# Tuning a Minibinder Against a DinB-like Protein

The target is a DinB-like domain-containing protein from a Vulcanimicrobiota bacterium.

Target sequence: MSAARARARRYGLRVVFADLGDWAACELLAEYDARNREIRVNRRVAGSLRGTELRRFVDLAVAHELYHHREAIGEVRRLEKRSEREAAADAFALTVVALQ

Starting minibinder sequence: QKGKFDFETWLELENTYFEANEILDLMKEGAIKDEEIIKQMEDFIEKVRELIDVFEKGPPDEEIEKEFAKKMKEINKMKKELKKKIKKKQ

Predicted complex (target, then binder):
Amino acid sequence: MSAARARARRYGLRVVFADLGDWAACELLAEYDARNREIRVNRRVAGSLRGTELRRFVDLAVAHELYHHREAIGEVRRLEKRSEREAAADAFALTVVALQ
Amino acid sequence: QKGKFDFETWLELENTYFEANEILDLMKEGAIKDEEIIKQMEDFIEKVRELIDVFEKGPPDEEIEKEFAKKMKEINKMKKELKKKIKKKQ
């Protein structure tokens, strides 16, 4: 079971799997859509994974995007630099995975 | 093919687990007060969790795949039975 998906659902977010492209850059693993209250995970990446690797990828990706939702609703302070926000999202994701 | 050790089967099991838990939460909040149906839903959720755990342990051998396919059929039967019982109580 994906702990990060469970946590996202408690915030009222849908987690869906969609083809986000085959990209080397940036935000191709997943994305957060505040308007539609949705986290989209790239099914190209997820579909290529199995077992523990699949679970870990999904948990990290969803928790990372959930952090951005927490920023959007004011639960955590939005840092000024994008690199700092992304690092905080990654740190949060590692915390969520570690608590399992 | 249903019961495969692939991403689509994993996703179906995960979605079933979360949907069933949402229904269970509604039951416990008072939507259905039949304790037998609540217990059956709890048992169903646990069985689904067990299959997800099997899936996530890694590549299976032939015997594990046969057992998984058998349990997938059981889960699907339980799901249909629970849907009927819940619909009758609404």
């Amino acid at each position: 079971m994906s702990a990060a998906r469970a946590r996202a659902r408690r915030y009222g977010l849908r987690v869906v799997f969609a083809d986000l492209g085959d990209w080397a850059a940036c935000e191709l693993l997943a994305e957060y859509d505040a308007r539609n209250r949705e986290i989209r995970v790239n099914r190209r990446v997820a579909g290529s994974l199995r077992g523990t690797e699949l679970r870990r990828f999904v948990d990290l990706a969803v928790a990372h995007e959930l952090y951005h939702h927490r920023e959007a609703i004011g639960e955590v302070r939005r840092l000024e630099k994008r690199s700092e926000r992304e690092a905080a999202a990654d740190a949060f994701a590692l915390t969520v995975v570690a608590l399992q | 093919q249903k019961g495969k050790f692939d991403f689509e089967t994993w996703l179906e099991l995960e979605n079933t687990y979360f949907e069933a838990n949402e229904i269970l939460d509604l039951m416990k909040e008072g939507a259905i007060k039949d304790e037998e149906i609540i217990k059956q839903m709890e048992d169903f959720i646990e069985k689904v969790r067990e299959l997800i755990d099997v899936f996530e342990k890694g590549p299976p051998d032939e015997e594990i795949e046969k057992e998984f396919a058998k349990k997938m059929k059981e889960i699907n039967k339980m799901k249909k039975e629970l849907k009927k019982k819940i619909k009758k109580k609404q």

Nothing here is measured in a lab: the structures are predictions, and each effect is judged from the computed interface.

## 1. Phenylalanine 7 to threonine

Phe7, in the binder's first helix, nestles against the target's Phe17, Arg43, Ala46, Gly47 and Leu54. Changing it to threonine is expected to hurt. No reliable pose emerges, but a small, polar side chain probably covers this largely nonpolar patch poorly.

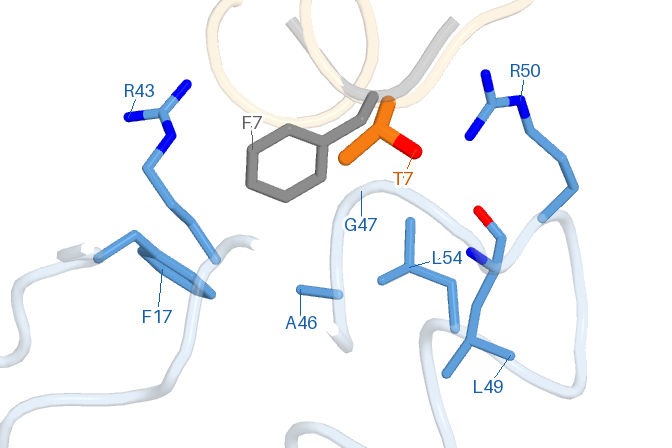
Phenylalanine 7 (gray) to threonine (orange), overlaid on the earlier pose, with target residues including Phe17, Arg43 and Leu54 in blue. In every panel, a dashed line is a polar contact in that particular model; a bond that most other predictions lack is treated as absent in the text.

## 2. Glutamate 14 to leucine

The binder's Glu14, also in the first helix, touches target Met1, hydrogen-bonds to the Ser2 backbone and forms a salt bridge with Arg5. Leucine here is expected to hurt. The binder's placement becomes uncertain, plausibly because a hydrocarbon side chain cannot supply those polar interactions.

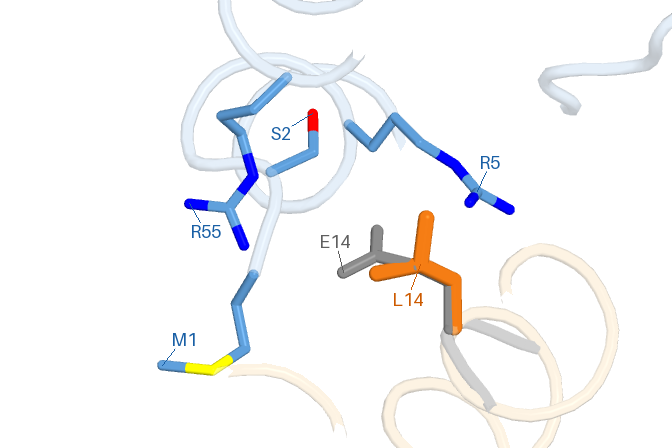
Glutamate 14 to leucine, overlaid on the earlier pose near target Met1, Ser2 and Arg5.

## 3. Glutamate 14 to methionine

This candidate puts flexible methionine in the same spot, where glutamate meets target Met1, Ser2 and Arg5. The expectation is that it hurts. Again no dependable pose appears, suggesting that length and flexibility cannot replace charge and hydrogen bonding.

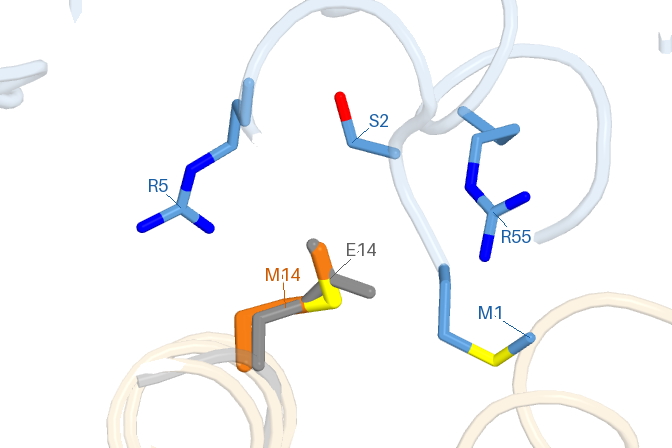
Glutamate 14 to methionine, overlaid on the earlier pose beside target Met1, Ser2 and Arg5.

## 4. Glutamate 56 to isoleucine

In the binder's second helix, Glu56 lies against target Arg55, forms a salt bridge with it and shares a backbone hydrogen bond with target Thr52. Substituting isoleucine is expected to hurt. The complex is poorly defined, perhaps because the charge pairing disappears.

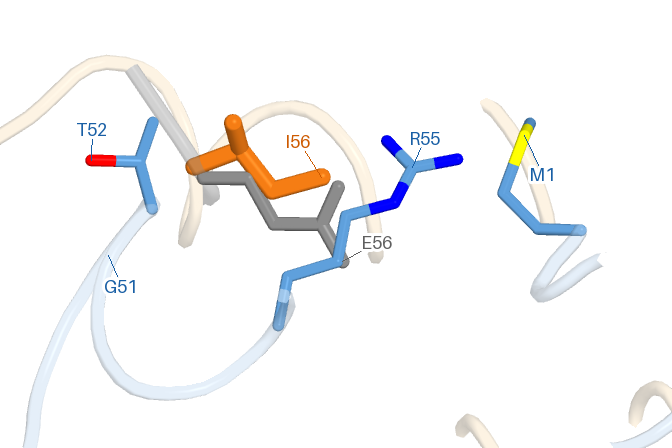
Glutamate 56 to isoleucine, with target Gly51, Thr52 and Arg55.

## 5. Glutamate 56 to glutamine

Glutamine offers a neutral side chain of nearly the same shape as the glutamate facing target Arg55. This mutation is expected to hurt, so the starting design remains the best design so far. The pose is uncertain, but such a close substitution points to the negative charge as what matters.

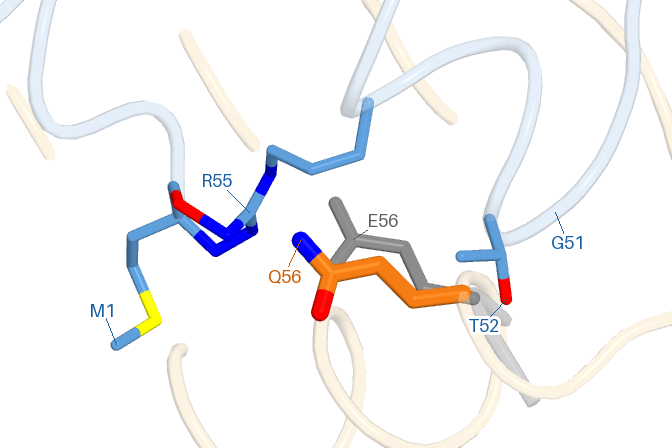
Glutamate 56 to glutamine, overlaid on the earlier pose near target Thr52 and Arg55.

## 6. Phenylalanine 55 to tryptophan

Phe55, in the binder's second helix, only grazes target Gly51 and Leu54. Enlarging it to tryptophan is expected to help, and this candidate becomes the best design so far. Trp55 rests against target Arg50, Gly51 and Leu54, so its broader ring system probably reaches surface that phenylalanine leaves uncovered.

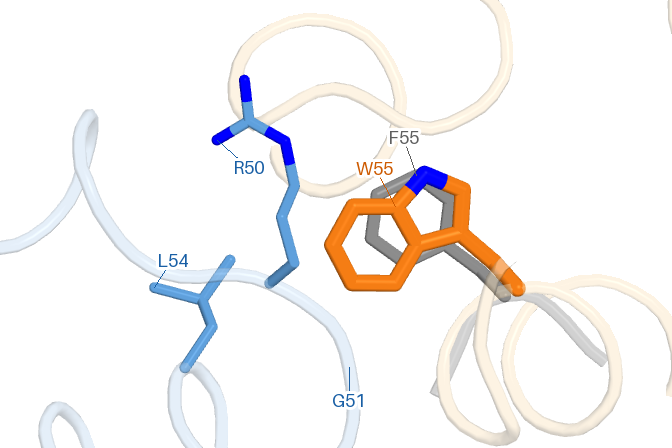
Phenylalanine 55 to tryptophan, with target Arg50, Gly51 and Leu54.

## 7. Leucine 11 to phenylalanine

Leu11, in the binder's first helix, contacts target Phe17. Phenylalanine in its place is expected to hurt badly. The prediction settles on no trustworthy arrangement, and one possibility is that the rigid ring crowds a space that fits leucine.

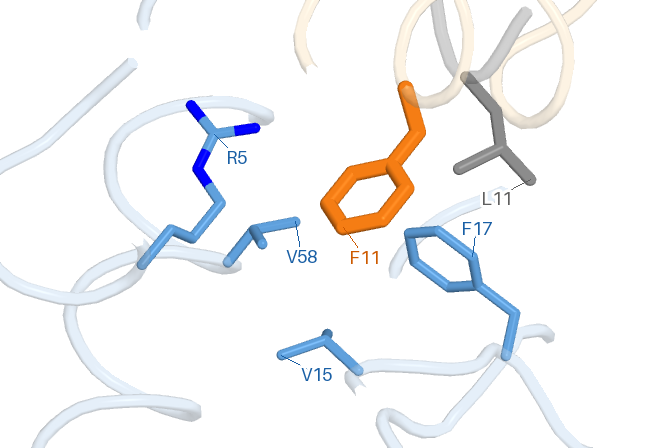
Leucine 11 to phenylalanine, among target Arg5, Val15, Phe17 and Val58.

## 8. Glutamate 8 to alanine

From the binder's first helix, Glu8 forms a salt bridge with target Arg43. Trimming it to alanine is expected to hurt. Ala8 makes no consistent contact with the target, so the missing charge pair is the likely cost.

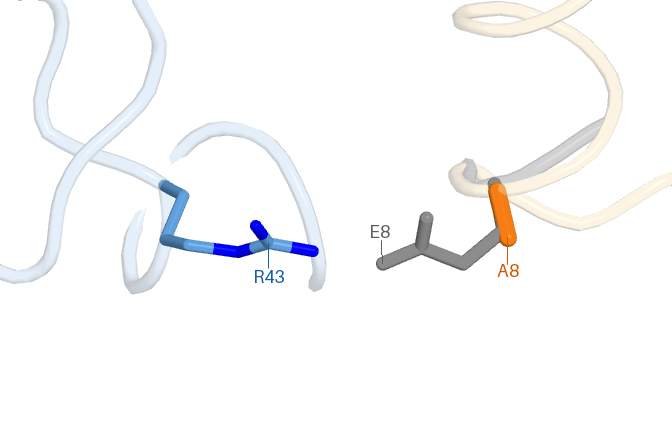
Glutamate 8 to alanine, beside target Arg43.

## 9. Leucine 11 to phenylalanine, glutamate 56 to aspartate, glycine 58 to alanine

Binder Leu11 touches target Phe17, while binder Glu56 pairs with target Arg55 and hydrogen-bonds to the backbones of Met1 and Thr52. Gly58, in a binder loop, has no stable partner. Together, the three mutations are expected to hurt.

Phe11 meets target Arg5, Val15 and Phe17, Asp56 keeps only the salt bridge, and Ala58 gains a backbone hydrogen bond to target Arg50. New salt bridges form elsewhere, but some packing on target Met1 and Leu54 is lost. Phe11 is a suspect, given candidate 7, though its share here cannot be separated.

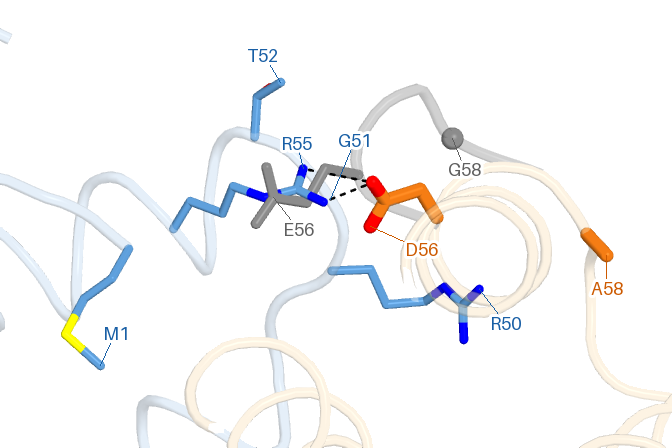
Glutamate 56 to aspartate and glycine 58 to alanine, near target Arg50, Thr52 and Arg55.

## 10. Phenylalanine 18 to aspartate

In the best design so far, Phe18 of the first helix lies against target Met1, Arg5 and Ala6. Aspartate is expected to hurt here. Asp18 forms salt bridges with target Arg5 and Arg9, but binder Glu14 and Glu56 lose their contacts with target Met1. Those losses, together with the ring's packing, may outweigh the new charge pairs.

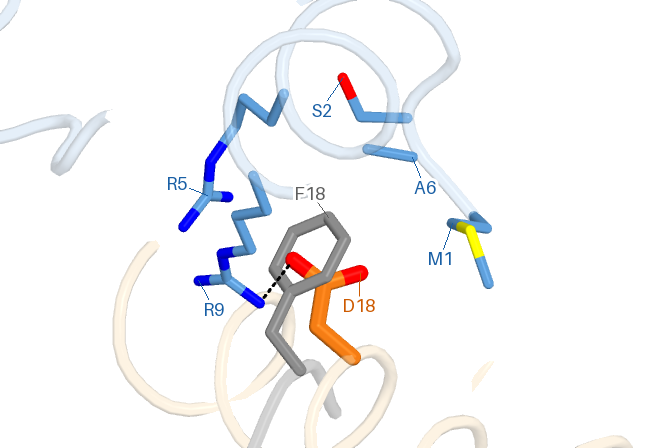
Phenylalanine 18 to aspartate, with target Met1, Arg5, Ala6 and Arg9.

## 11. Phenylalanine 7 to tyrosine

Tyrosine adds a hydroxyl to the binder ring that sits among target Phe17, Arg43, Ala46, Gly47 and Leu54. The addition is expected to hurt severely. With no reliable pose the cause is uncertain, but the hydroxyl may lack room or a hydrogen-bonding partner.

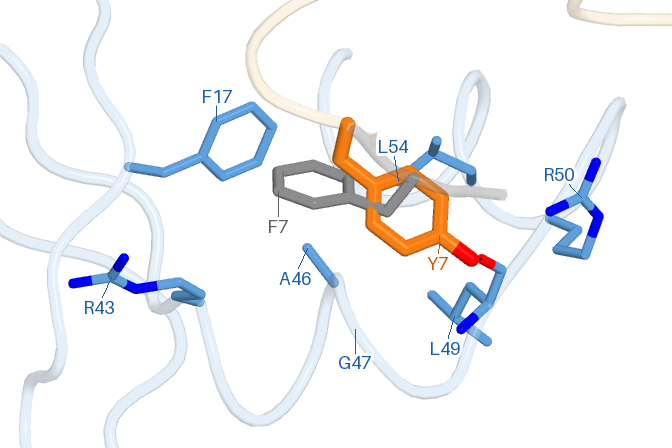
Phenylalanine 7 to tyrosine, near target Phe17, Ala46, Gly47 and Leu54.

## 12. Glutamate 56 to methionine

Methionine replaces the binder glutamate that engages target Arg55 and the backbones of Met1 and Thr52. It is expected to hurt a great deal, and no convincing complex emerges. As with isoleucine and glutamine, the likely problem is a neutral side chain facing arginine.

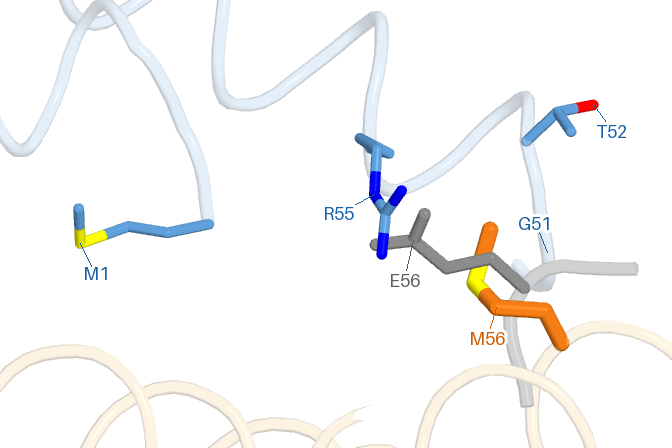
Glutamate 56 to methionine, with target Met1, Thr52 and Arg55.

## 13. Phenylalanine 7 to leucine, aspartate 25 to glutamate, glutamate 56 to aspartate

Binder Phe7 covers the patch around target Phe17. Asp25, further along the same binder helix, brushes target Arg9, and binder Glu56 pairs with target Arg55. The combination is expected to help, and all three mutations join Trp55 in the best design so far.

Leu7 keeps the ring's contacts except target Gly47, Glu25 has no lasting contact, and Asp56 touches target Gly51 while retaining the salt bridge. Binder Trp10 and Glu14 now reach target Arg55, and binder Leu11 reaches target Val15, although some contacts with target Met1 and Arg5 disappear. The binder may sit a little differently, but no single mutation can take the credit.

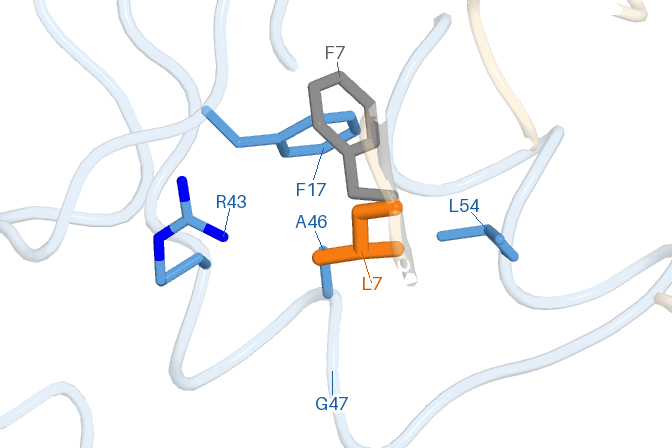
Phenylalanine 7 to leucine, with the old binder overlaid on the new pose near target Phe17, Arg43, Ala46 and Leu54.

## 14. Phenylalanine 18 to aspartate

The mutation from candidate 10 returns in a binder whose Phe18 touches only target Met1. This time it is expected to help, giving a new best design so far.

Asp18 keeps that contact, hydrogen-bonds to the target's Ser2 backbone and forms a salt bridge with Arg5. Binder Asn15 regains a hydrogen bond to target Arg5, and binder Asn21 meets target Met1. The ring probably has less packing to give up now. A mutation's effect can reverse when the surrounding design changes.

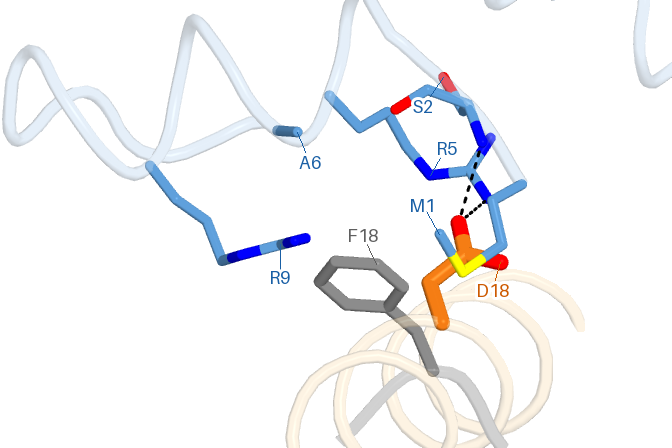
Phenylalanine 18 to aspartate, beside target Met1, Ser2 and Arg5.

## 15. Aspartate 56 to asparagine, glycine 58 to alanine, proline 59 to alanine

Binder Asp56 touches target Gly51 and pairs with Arg55, while the binder's loop residues Gly58 and Pro59 skim target Arg50. Changing all three is expected to hurt greatly.

Asn56 hydrogen-bonds to the target's Gly51 backbone but has no salt bridge, and neither alanine holds a contact. Binder Trp55 loses a backbone hydrogen bond to target Arg50, and binder Asn21 leaves target Met1. The lost charge and an altered loop shape could both contribute.

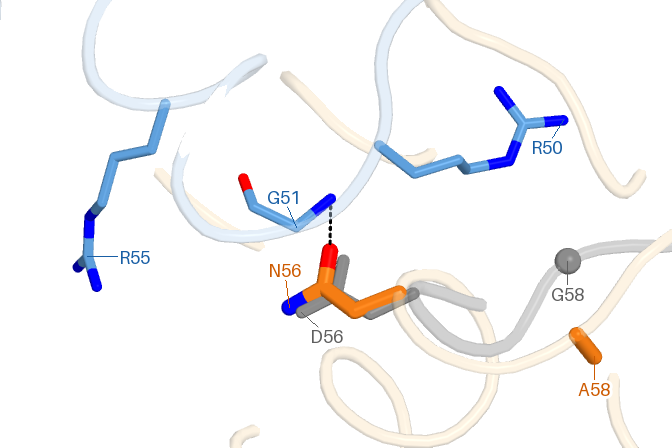
Aspartate 56 to asparagine and glycine 58 to alanine, with target Arg50, Gly51 and Arg55.

## 16. Aspartate 56 to glycine

Here glycine replaces the binder aspartate that contacts target Gly51 and Arg55. On its own, this is expected to hurt substantially. Gly56 hardly reaches the target, and although binder Phe5 picks up target Arg50, binder Glu14, Glu19 and Trp55 all give up contacts. Losing the acid probably matters, and glycine may also loosen the helix.

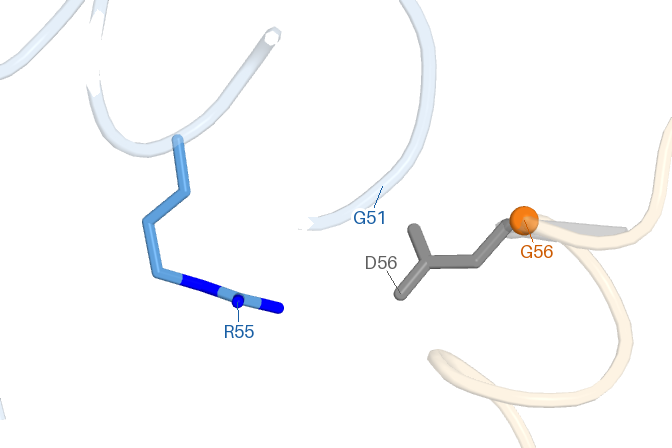
Aspartate 56 to glycine, near target Gly51 and Arg55.

## 17. Glutamate 8 to tryptophan

A large aromatic side chain takes the place of binder Glu8, the partner of target Arg43. The swap is expected to hurt. Trp8 leans on target Val16, which apparently does not make up for the salt bridge.

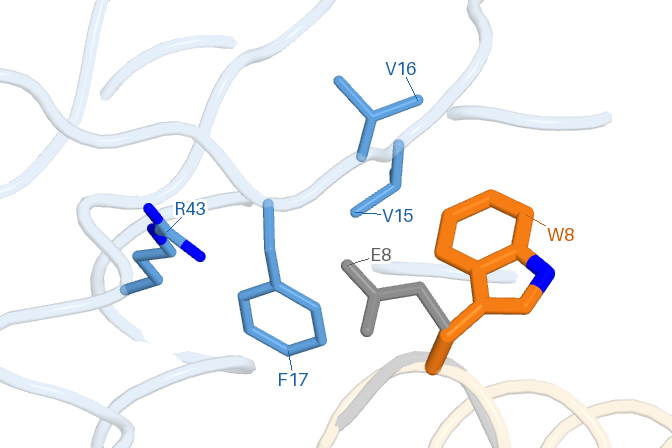
Glutamate 8 to tryptophan, with target Val16, Phe17 and Arg43.

## 18. Glutamate 8 to isoleucine, leucine 11 to isoleucine, glutamate 14 to glutamine

Binder Glu8 pairs with target Arg43, Leu11 contacts target Val15 and Phe17, and Glu14 bridges target Arg5 and Arg55. Mutating them together is expected to hurt heavily. The binder has no clear placement. Removing both acids is a plausible cause, and isoleucine suits helices less well than leucine, but the effects are not separable.

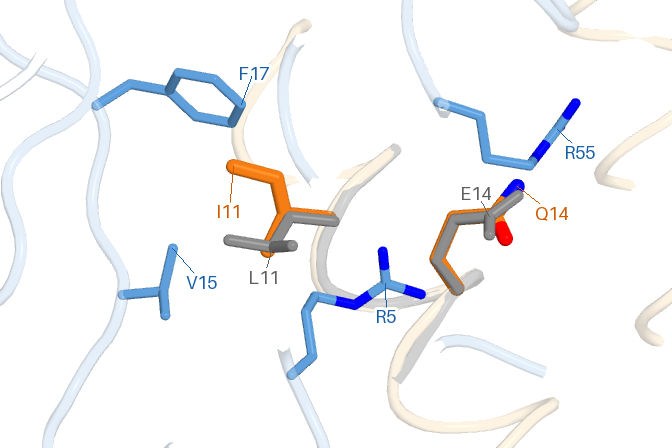
Leucine 11 to isoleucine and glutamate 14 to glutamine, overlaid on the earlier pose near target Arg5, Val15, Phe17 and Arg55.

## What this target wants from a binder

Candidate 14 is the overall best, carrying Leu7, Asp18, Glu25, Trp55 and Asp56. Its interface is modelled with confidence and is predicted to be far better than the starting one.

Final sequence: QKGKFDLETWLELENTYDEANEILELMKEGAIKDEEIIKQMEDFIEKVRELIDVWDKGPPDEEIEKEFAKKMKEINKMKKELKKKIKKKQ

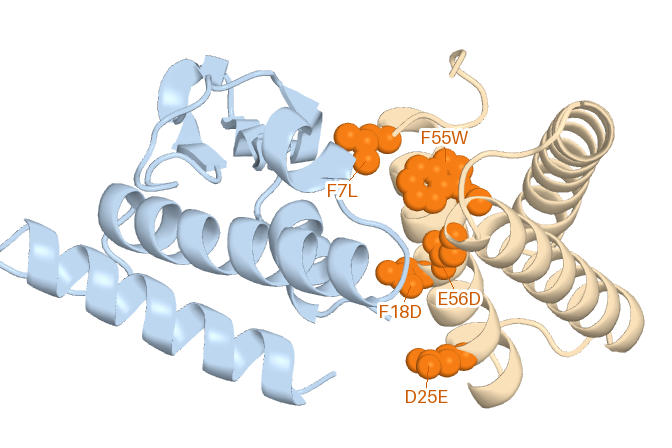
The final complex, with the target pale blue, the binder pale orange and side chains that differ from the start as orange spheres.

The predictions favor nonpolar side chains over the target's Val15, Phe17, Leu54 and Val58, supplied by binder Leu7, Leu11 and the never-varied Trp10. At binder position 55, they prefer tryptophan to phenylalanine for covering target Arg50 and Leu54.

Around this core, they favor acids facing the target's arginines: binder Glu8 for Arg43, Glu14 for Arg5 and Arg55, and aspartate or glutamate at 56 for Arg55. Binder Glu19 and Glu22 pair with target Arg9, though neither is tested. Binder Asp18, facing target Arg5, is favored only in the design where the phenylalanine it replaces has little packing left.

The predictions argue against neutral residues at binder positions 8, 14 and 56, threonine or tyrosine at 7, and phenylalanine at 11.